Mutating a nanobody against the CBM6 domain of xylanase Z

The starting design was a nanobody of 121 residues that rested all three of its binding loops, or CDRs, on the CBM6 domain of endo-1,4-beta-xylanase Z from Acetivibrio thermocellus. All structures and binding effects described here came from computation rather than measurement.

Target sequence: TRIEAEDYDGINSSSIEIIGVPPEGGRGIGYITSGDYLVYKSIDFGNGATSFKAKVANANTSNIELRLNGPNGTLIGTLSVKSTGDWNTYEEQTCSISKVTGINDLYLVFKGPVNIDWFTFG

Starting design: EVQLVESGGGLVQPGGSLRLSCAASGFDFEFWAMSWVRQAPGKGLEWVATISPKGRIIDYVDSVKGRFTISRDNAKKSLYLQMNSLRAEDTAVYYCAKTEQGYPGSGVDYRGQGTLVTVSS

Residues are numbered sequentially along each chain, not by an antibody scheme. In CDR1, D28 formed a salt bridge with target R27, F31 lay against target I18 and R27, and W32 covered target G20 and P22. CDR2 gathered around target E17 and Y31. In CDR3, Q101 reached target I19 and G20, while E100 sat near the like charge of target D86. Each mutant was made from, and compared with, the best design so far, called the parent.

The first mutant carried P53W in CDR2. Judged against the parent, its predicted hold on the target was far looser. The proline had rested against target Y31, but the mutant could not be placed reliably on the target, so its contacts were unknown. A bulky indole may not have fitted, or the loop may have needed proline's rigidity. The mutation was discarded.

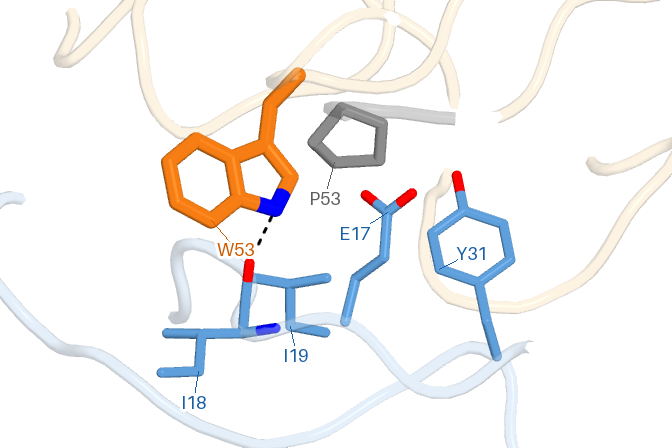
P53W near target E17, I18, I19 and Y31, with the old side chain gray, the new one orange and target residues blue. These views use one predicted model apiece and draw its polar contacts as dashes; some don't hold up in repeat predictions, and the text doesn't count them.

W32Y in CDR1 was predicted to preserve about the parent's affinity. Tyrosine kept the contact with target G20 and the hydrogen bond to target E24 but no longer covered P22, and binder D28 lost its salt bridge. Another aromatic hydrogen-bond donor seemed an adequate substitute, but it offered no advantage, and tryptophan stayed.

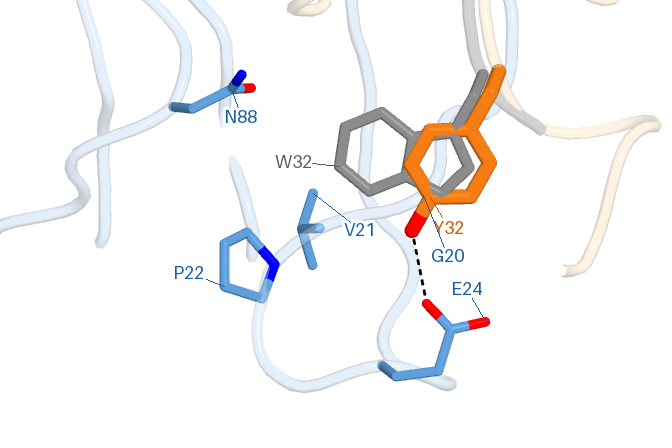
W32Y beside target G20, P22 and E24.

When Y103I was applied in CDR3, modelled binding persisted essentially unchanged. The tyrosine had only grazed target W87 and P113, whereas isoleucine settled against W87. This hydrophobic contact may have been offset in CDR1, where W32 let go of target P22 and E24. The parent was retained.

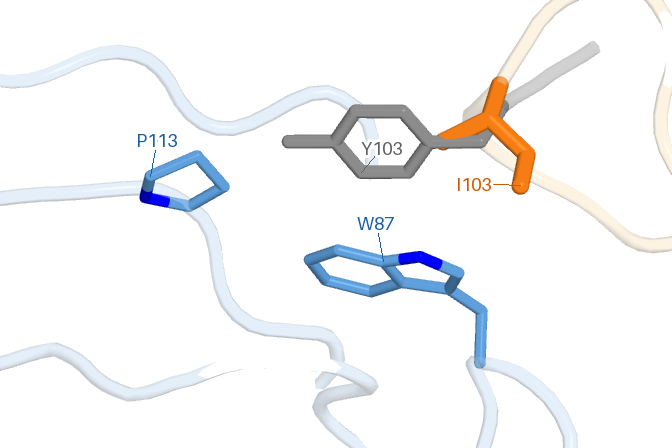
Y103I beside target W87 and P113.

The binder with K54R in CDR2 was a slightly stronger predicted hit than the parent. Arginine, like lysine, lay against target E17 and hydrogen-bonded to it through the backbone. Either positive charge suits an acidic neighbour, so the local contacts did not explain the gain. Farther away, CDR3 added contacts with target D86, W87 and N88. This mutant became the parent.

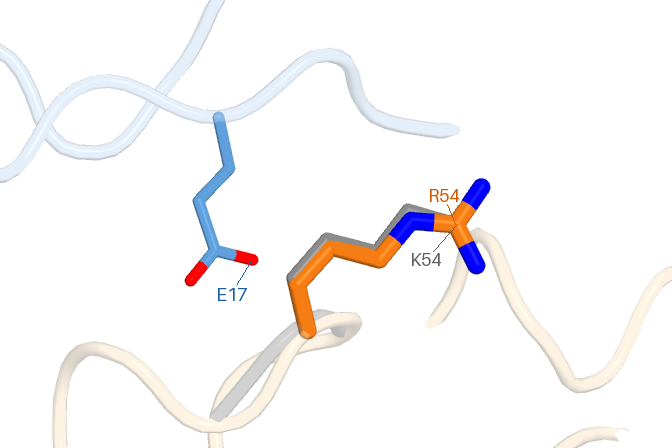
K54R beside target E17.

W32D in CDR1 was expected to render the binder less potent at binding. Aspartate gave up the ring that covered target G20 and P22, and replaced a hydrogen bond to target E24 with a nearby like charge. Since tyrosine had been tolerated, lost aromatic surface and charge repulsion were both plausible causes. W32 was kept.

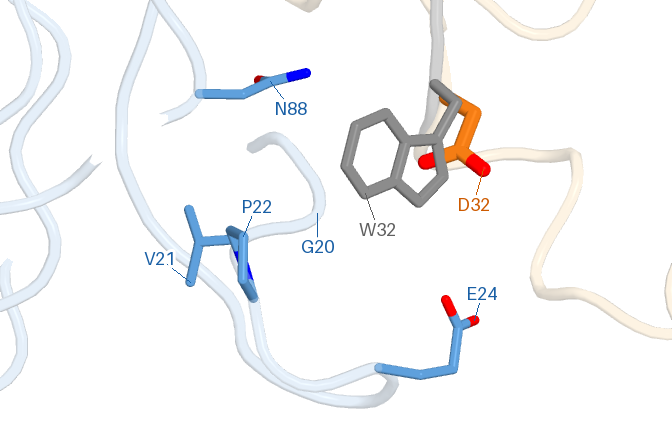
W32D beside target G20, P22 and E24.

The next mutant carried Q101N in CDR3, and its predicted hold was far firmer than the parent's. Asparagine, shorter by one methylene, kept the contact with target I19 and the hydrogen bond to the G20 backbone, and also met target Y31. Its neighbours E100 and G102 gained hydrogen bonds to target W87 and Y31, respectively. The shorter amide probably let the loop seat more closely. Q101N was carried forward with K54R.

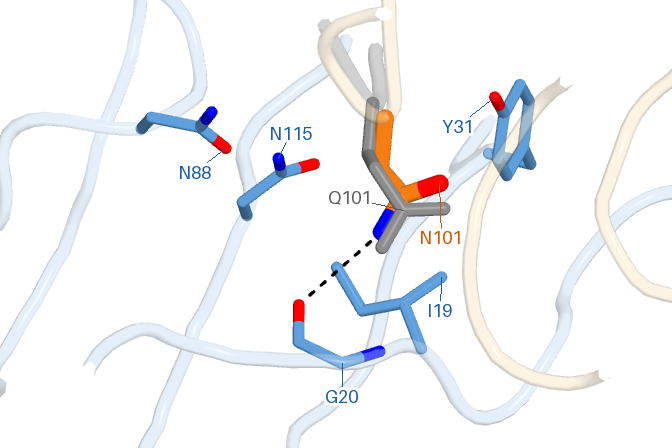
Q101N among target I19, G20, Y31, N88 and N115.

F31Y in CDR1, compared with the new parent, was predicted to leave affinity about the same. Both rings lay against target I18, I19 and R27, and the main chain bonded to target G20 in either case. The added hydroxyl found no hydrogen-bond partner on the target, and this mutant was set aside.

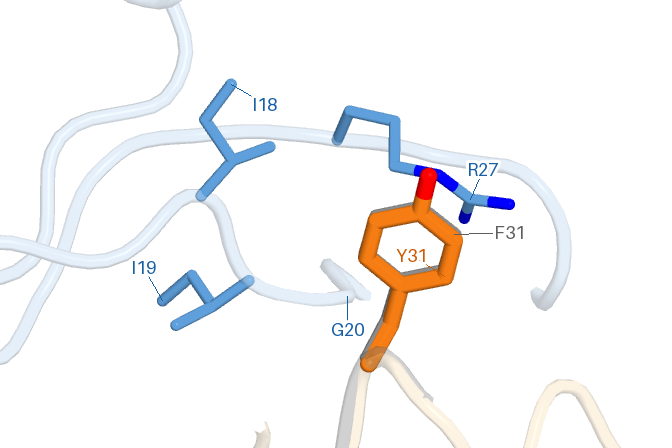
F31Y beside target I18, I19, G20 and R27.

When N101S was applied in CDR3, computed binding weakened greatly. Serine still touched target I19 and kept the backbone hydrogen bond to target N115, but it lost the packing against target Y31 and the bond to G20. It was apparently too short to span the site that asparagine had filled, so shortening helped only up to a point. N101 remained.

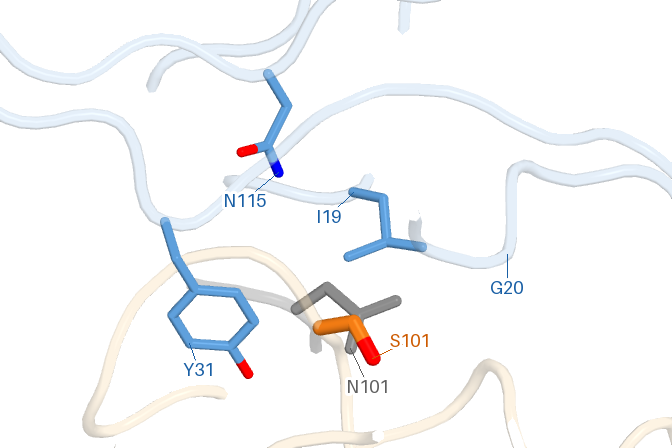
N101S among target I19, G20, Y31 and N115.

The binder with S52L in CDR2 was a weaker predicted hit than the parent. Leucine maintained contact with target Y31 but could not replace serine's hydrogen bond to target E17, and binder R56 lost its backbone bond to the same glutamate. A larger, nonpolar group probably fitted poorly beside that carboxylate. The mutation was dropped.

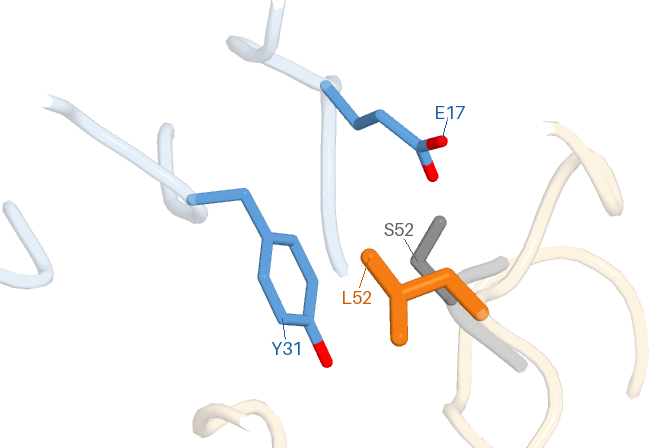
S52L beside target E17 and Y31.

F31Y, S52T and S106G, one in each CDR, were together expected to make the binder slightly more potent at binding. The tyrosine reproduced phenylalanine's contacts, threonine kept serine's hydrogen bond to target E17 and contact with target Y31, and position 106 still only brushed target W87. CDR3 traded some contacts for others, gaining hydrogen bonds from N101 to target Y31 and from the G105 backbone to target W87. F31Y alone had been neutral, and no single mutation could be credited. All three entered the parent.

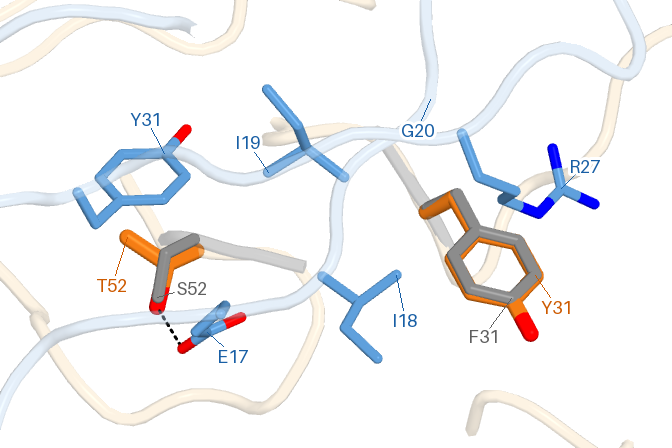
F31Y and S52T with target E17, I18, I19, G20, R27 and Y31.

With R56N in CDR2, the predicted hold was neither firmer nor looser than the parent's. Asparagine preserved the hydrogen bonds to target I16 and E17, added a side-chain bond to E17 and touched target S15. These gains may have balanced the removal of a positive charge near the glutamate. R56 stayed.

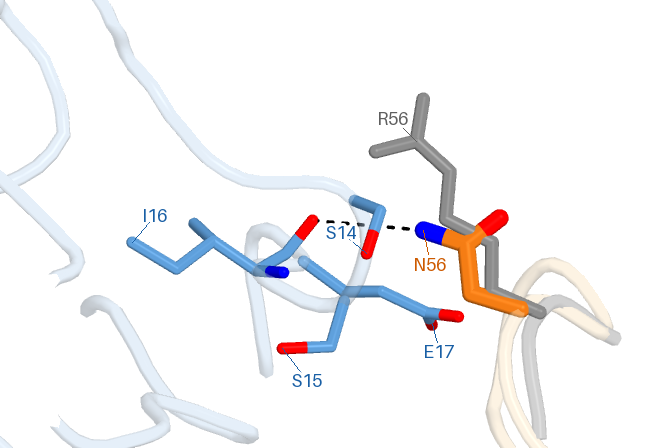
R56N beside target S14, S15, I16 and E17.

G55R in CDR2, combined with E100I and N101M in CDR3, was predicted to reduce affinity sharply. Position 55 remained at the fringe of target E17. Isoleucine removed the like charge near target D86, but also the packing against it. Methionine still lay on target I19 and Y31, without asparagine's hydrogen bond to the tyrosine, and binder W32 lost contact with target P22 and E24. The earlier sensitivity of position 101 made N101M a suspect, though its effect was not isolated. None was kept.

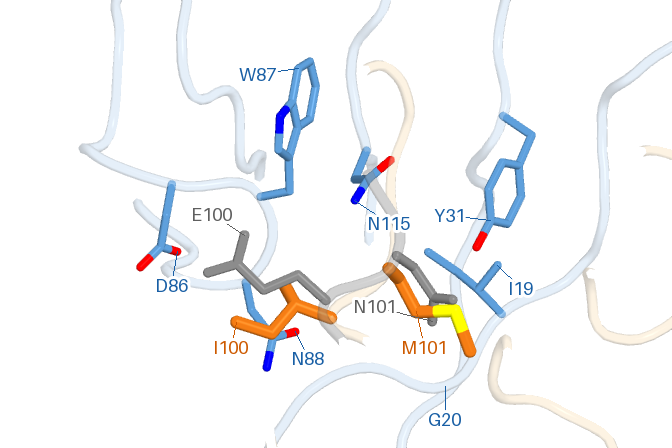
N101M and E100I with target I19, Y31, D86, W87, N88 and N115.

When F27K was applied in CDR1, modelled binding weakened. Neither side chain made much contact with target E24, so the added positive charge yielded no salt bridge. Meanwhile, binder D28 and W32 lost their hydrogen bonds to E24. The phenylalanine may have supported the shape of the loop, and it was retained.

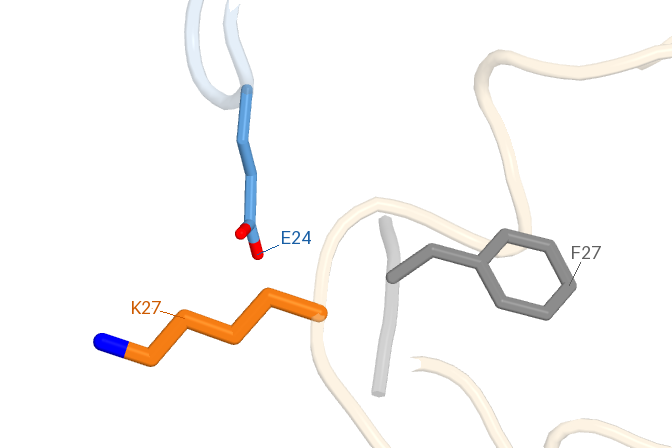
F27K near target E24.

The binder with G102Y in CDR3 was predicted to be a hit comparable to the parent. Glycine had scarcely reached the target, while tyrosine lay against target W87 and P113. Elsewhere, binder D28 lost contacts with target E24, and I57 left target Y31. The new surface seemed to come at the expense of existing contacts, and the parent stood.

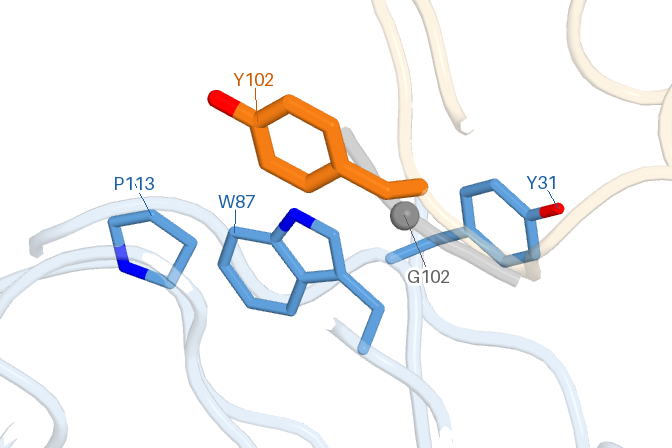
G102Y among target Y31, W87 and P113.

The reversion R54K in CDR2 was expected to leave the binder about equally potent at binding. Contacts with target E17 were the same, and nothing changed elsewhere. Arginine was kept, but its earlier slight advantage appeared marginal or dependent on the surrounding sequence.

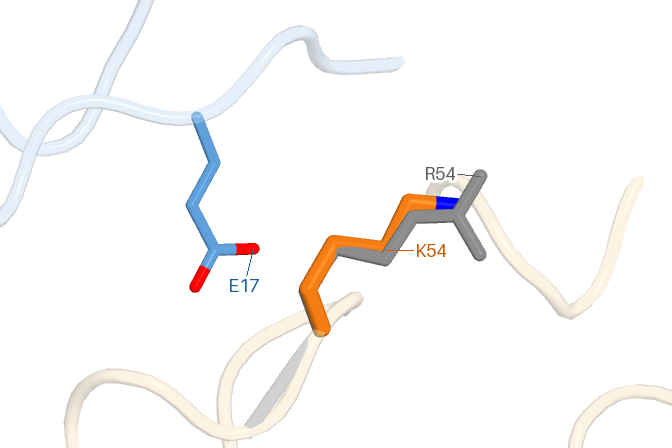
R54K beside target E17.

P53W was then made in CDR2 of the current parent, and the predicted hold was far looser. Tryptophan made a backbone hydrogen bond to target E17 but abandoned proline's contact with target Y31. Binder R54 and W32 also lost hydrogen bonds to target E17 and E24, respectively. A large penalty in two backgrounds suggested that this turn was poorly suited to so bulky a replacement. Proline remained.

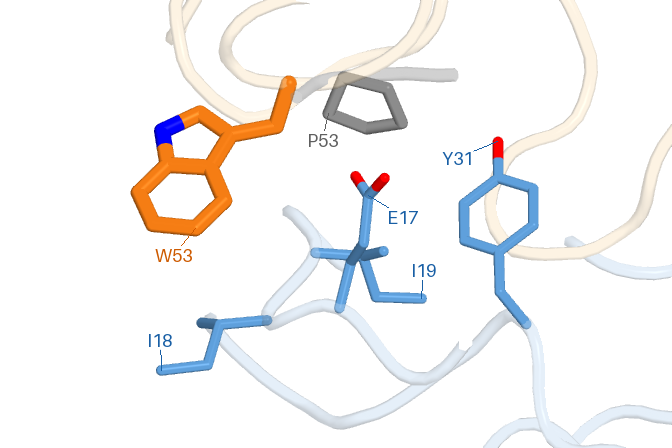
P53W near target E17, I18, I19 and Y31.

G55L in CDR2, compared with the parent, was predicted to preserve affinity. Where glycine had hardly touched target E17, leucine bonded to it through the backbone, while binder R56 exchanged its bond to target I16 for contact with S15. The leucine side chain itself found nothing to pack against on the target, and it was not adopted.

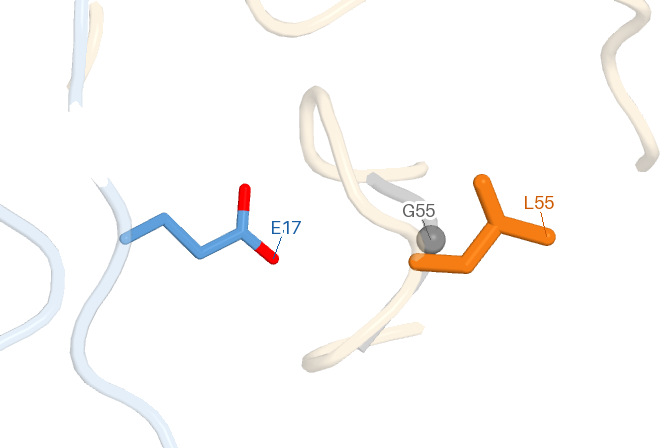
G55L near target E17.

When T52S and R56L in CDR2 were applied with Y103E in CDR3, computed binding weakened. Serine retained threonine's contacts, but leucine lost arginine's hydrogen bond to the target I16 backbone. Glutamate left the tyrosine's partners, target Y31 and T33, for N60 and W87. Removing a positive charge and adding a negative one may have been unfavorable at this rather acidic site, although the individual effects could not be separated. The parent was unchanged.

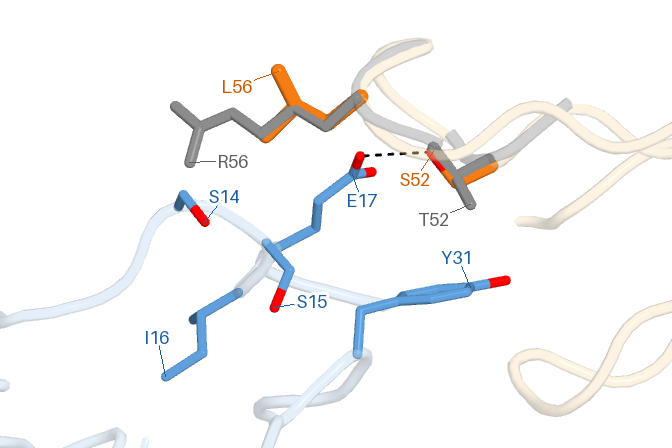
R56L and T52S with target S15, I16, E17 and Y31.

The binder with Y31I in CDR1 was a weaker predicted hit than the parent. Isoleucine kept the main-chain bond to target G20 and the contacts with I19 and R27, but no longer reached target I18. Next to it, binder W32 lost its contacts with target P22 and E24. Because phenylalanine and tyrosine had performed alike, the broad aromatic ring was probably what mattered. The mutation was rejected.

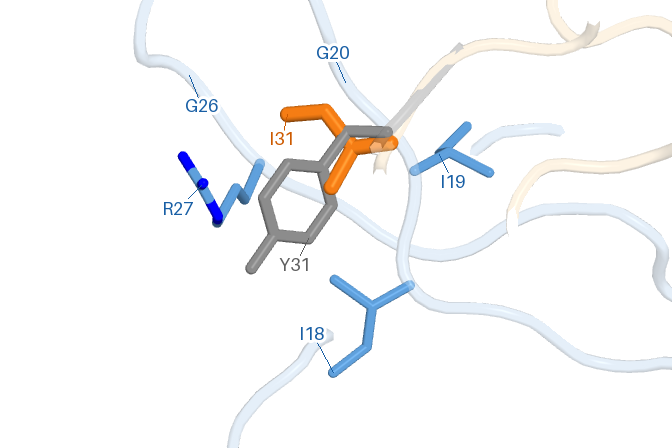
Y31I beside target I18, I19, G20 and R27.

The best design overall thus carried F31Y, S52T, K54R, Q101N and S106G. It was predicted to bind far better than the starting design, and its interface was modelled with confidence.

Final design: EVQLVESGGGLVQPGGSLRLSCAASGFDFEYWAMSWVRQAPGKGLEWVATITPRGRIIDYVDSVKGRFTISRDNAKKSLYLQMNSLRAEDTAVYYCAKTENGYPGGGVDYRGQGTLVTVSS

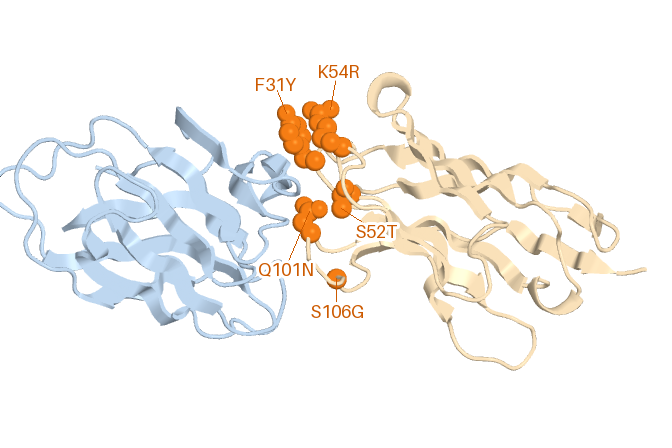
The final complex, with the target pale blue, the binder pale orange and the side chains that differ from the start as orange spheres.

Against this target, the predictions most clearly favored asparagine at binder position 101, where a compact amide could pack between target I19 and Y31 and still form hydrogen bonds. Both the longer glutamine and the shorter serine fared far worse. In CDR1 they favored aromatic residues: phenylalanine or tyrosine at 31, against target I18, I19 and R27, and tryptophan or tyrosine at 32, covering target G20 and donating a hydrogen bond to E24. In CDR2 they favored a small hydroxyl side chain at 52 for target E17 and proline at 53 against target Y31, with either arginine or lysine serving at 54.

Binder positions 55, 56, 102 and 103 each tolerated a single substitution, but new contacts there brought no predicted gain. The predictions argued against an acid at 32, a large hydrophobic group at 52 or 53, and loss of the ring at 31. They also favored keeping phenylalanine over lysine at 27, even though that position lay only at the edge of the interface.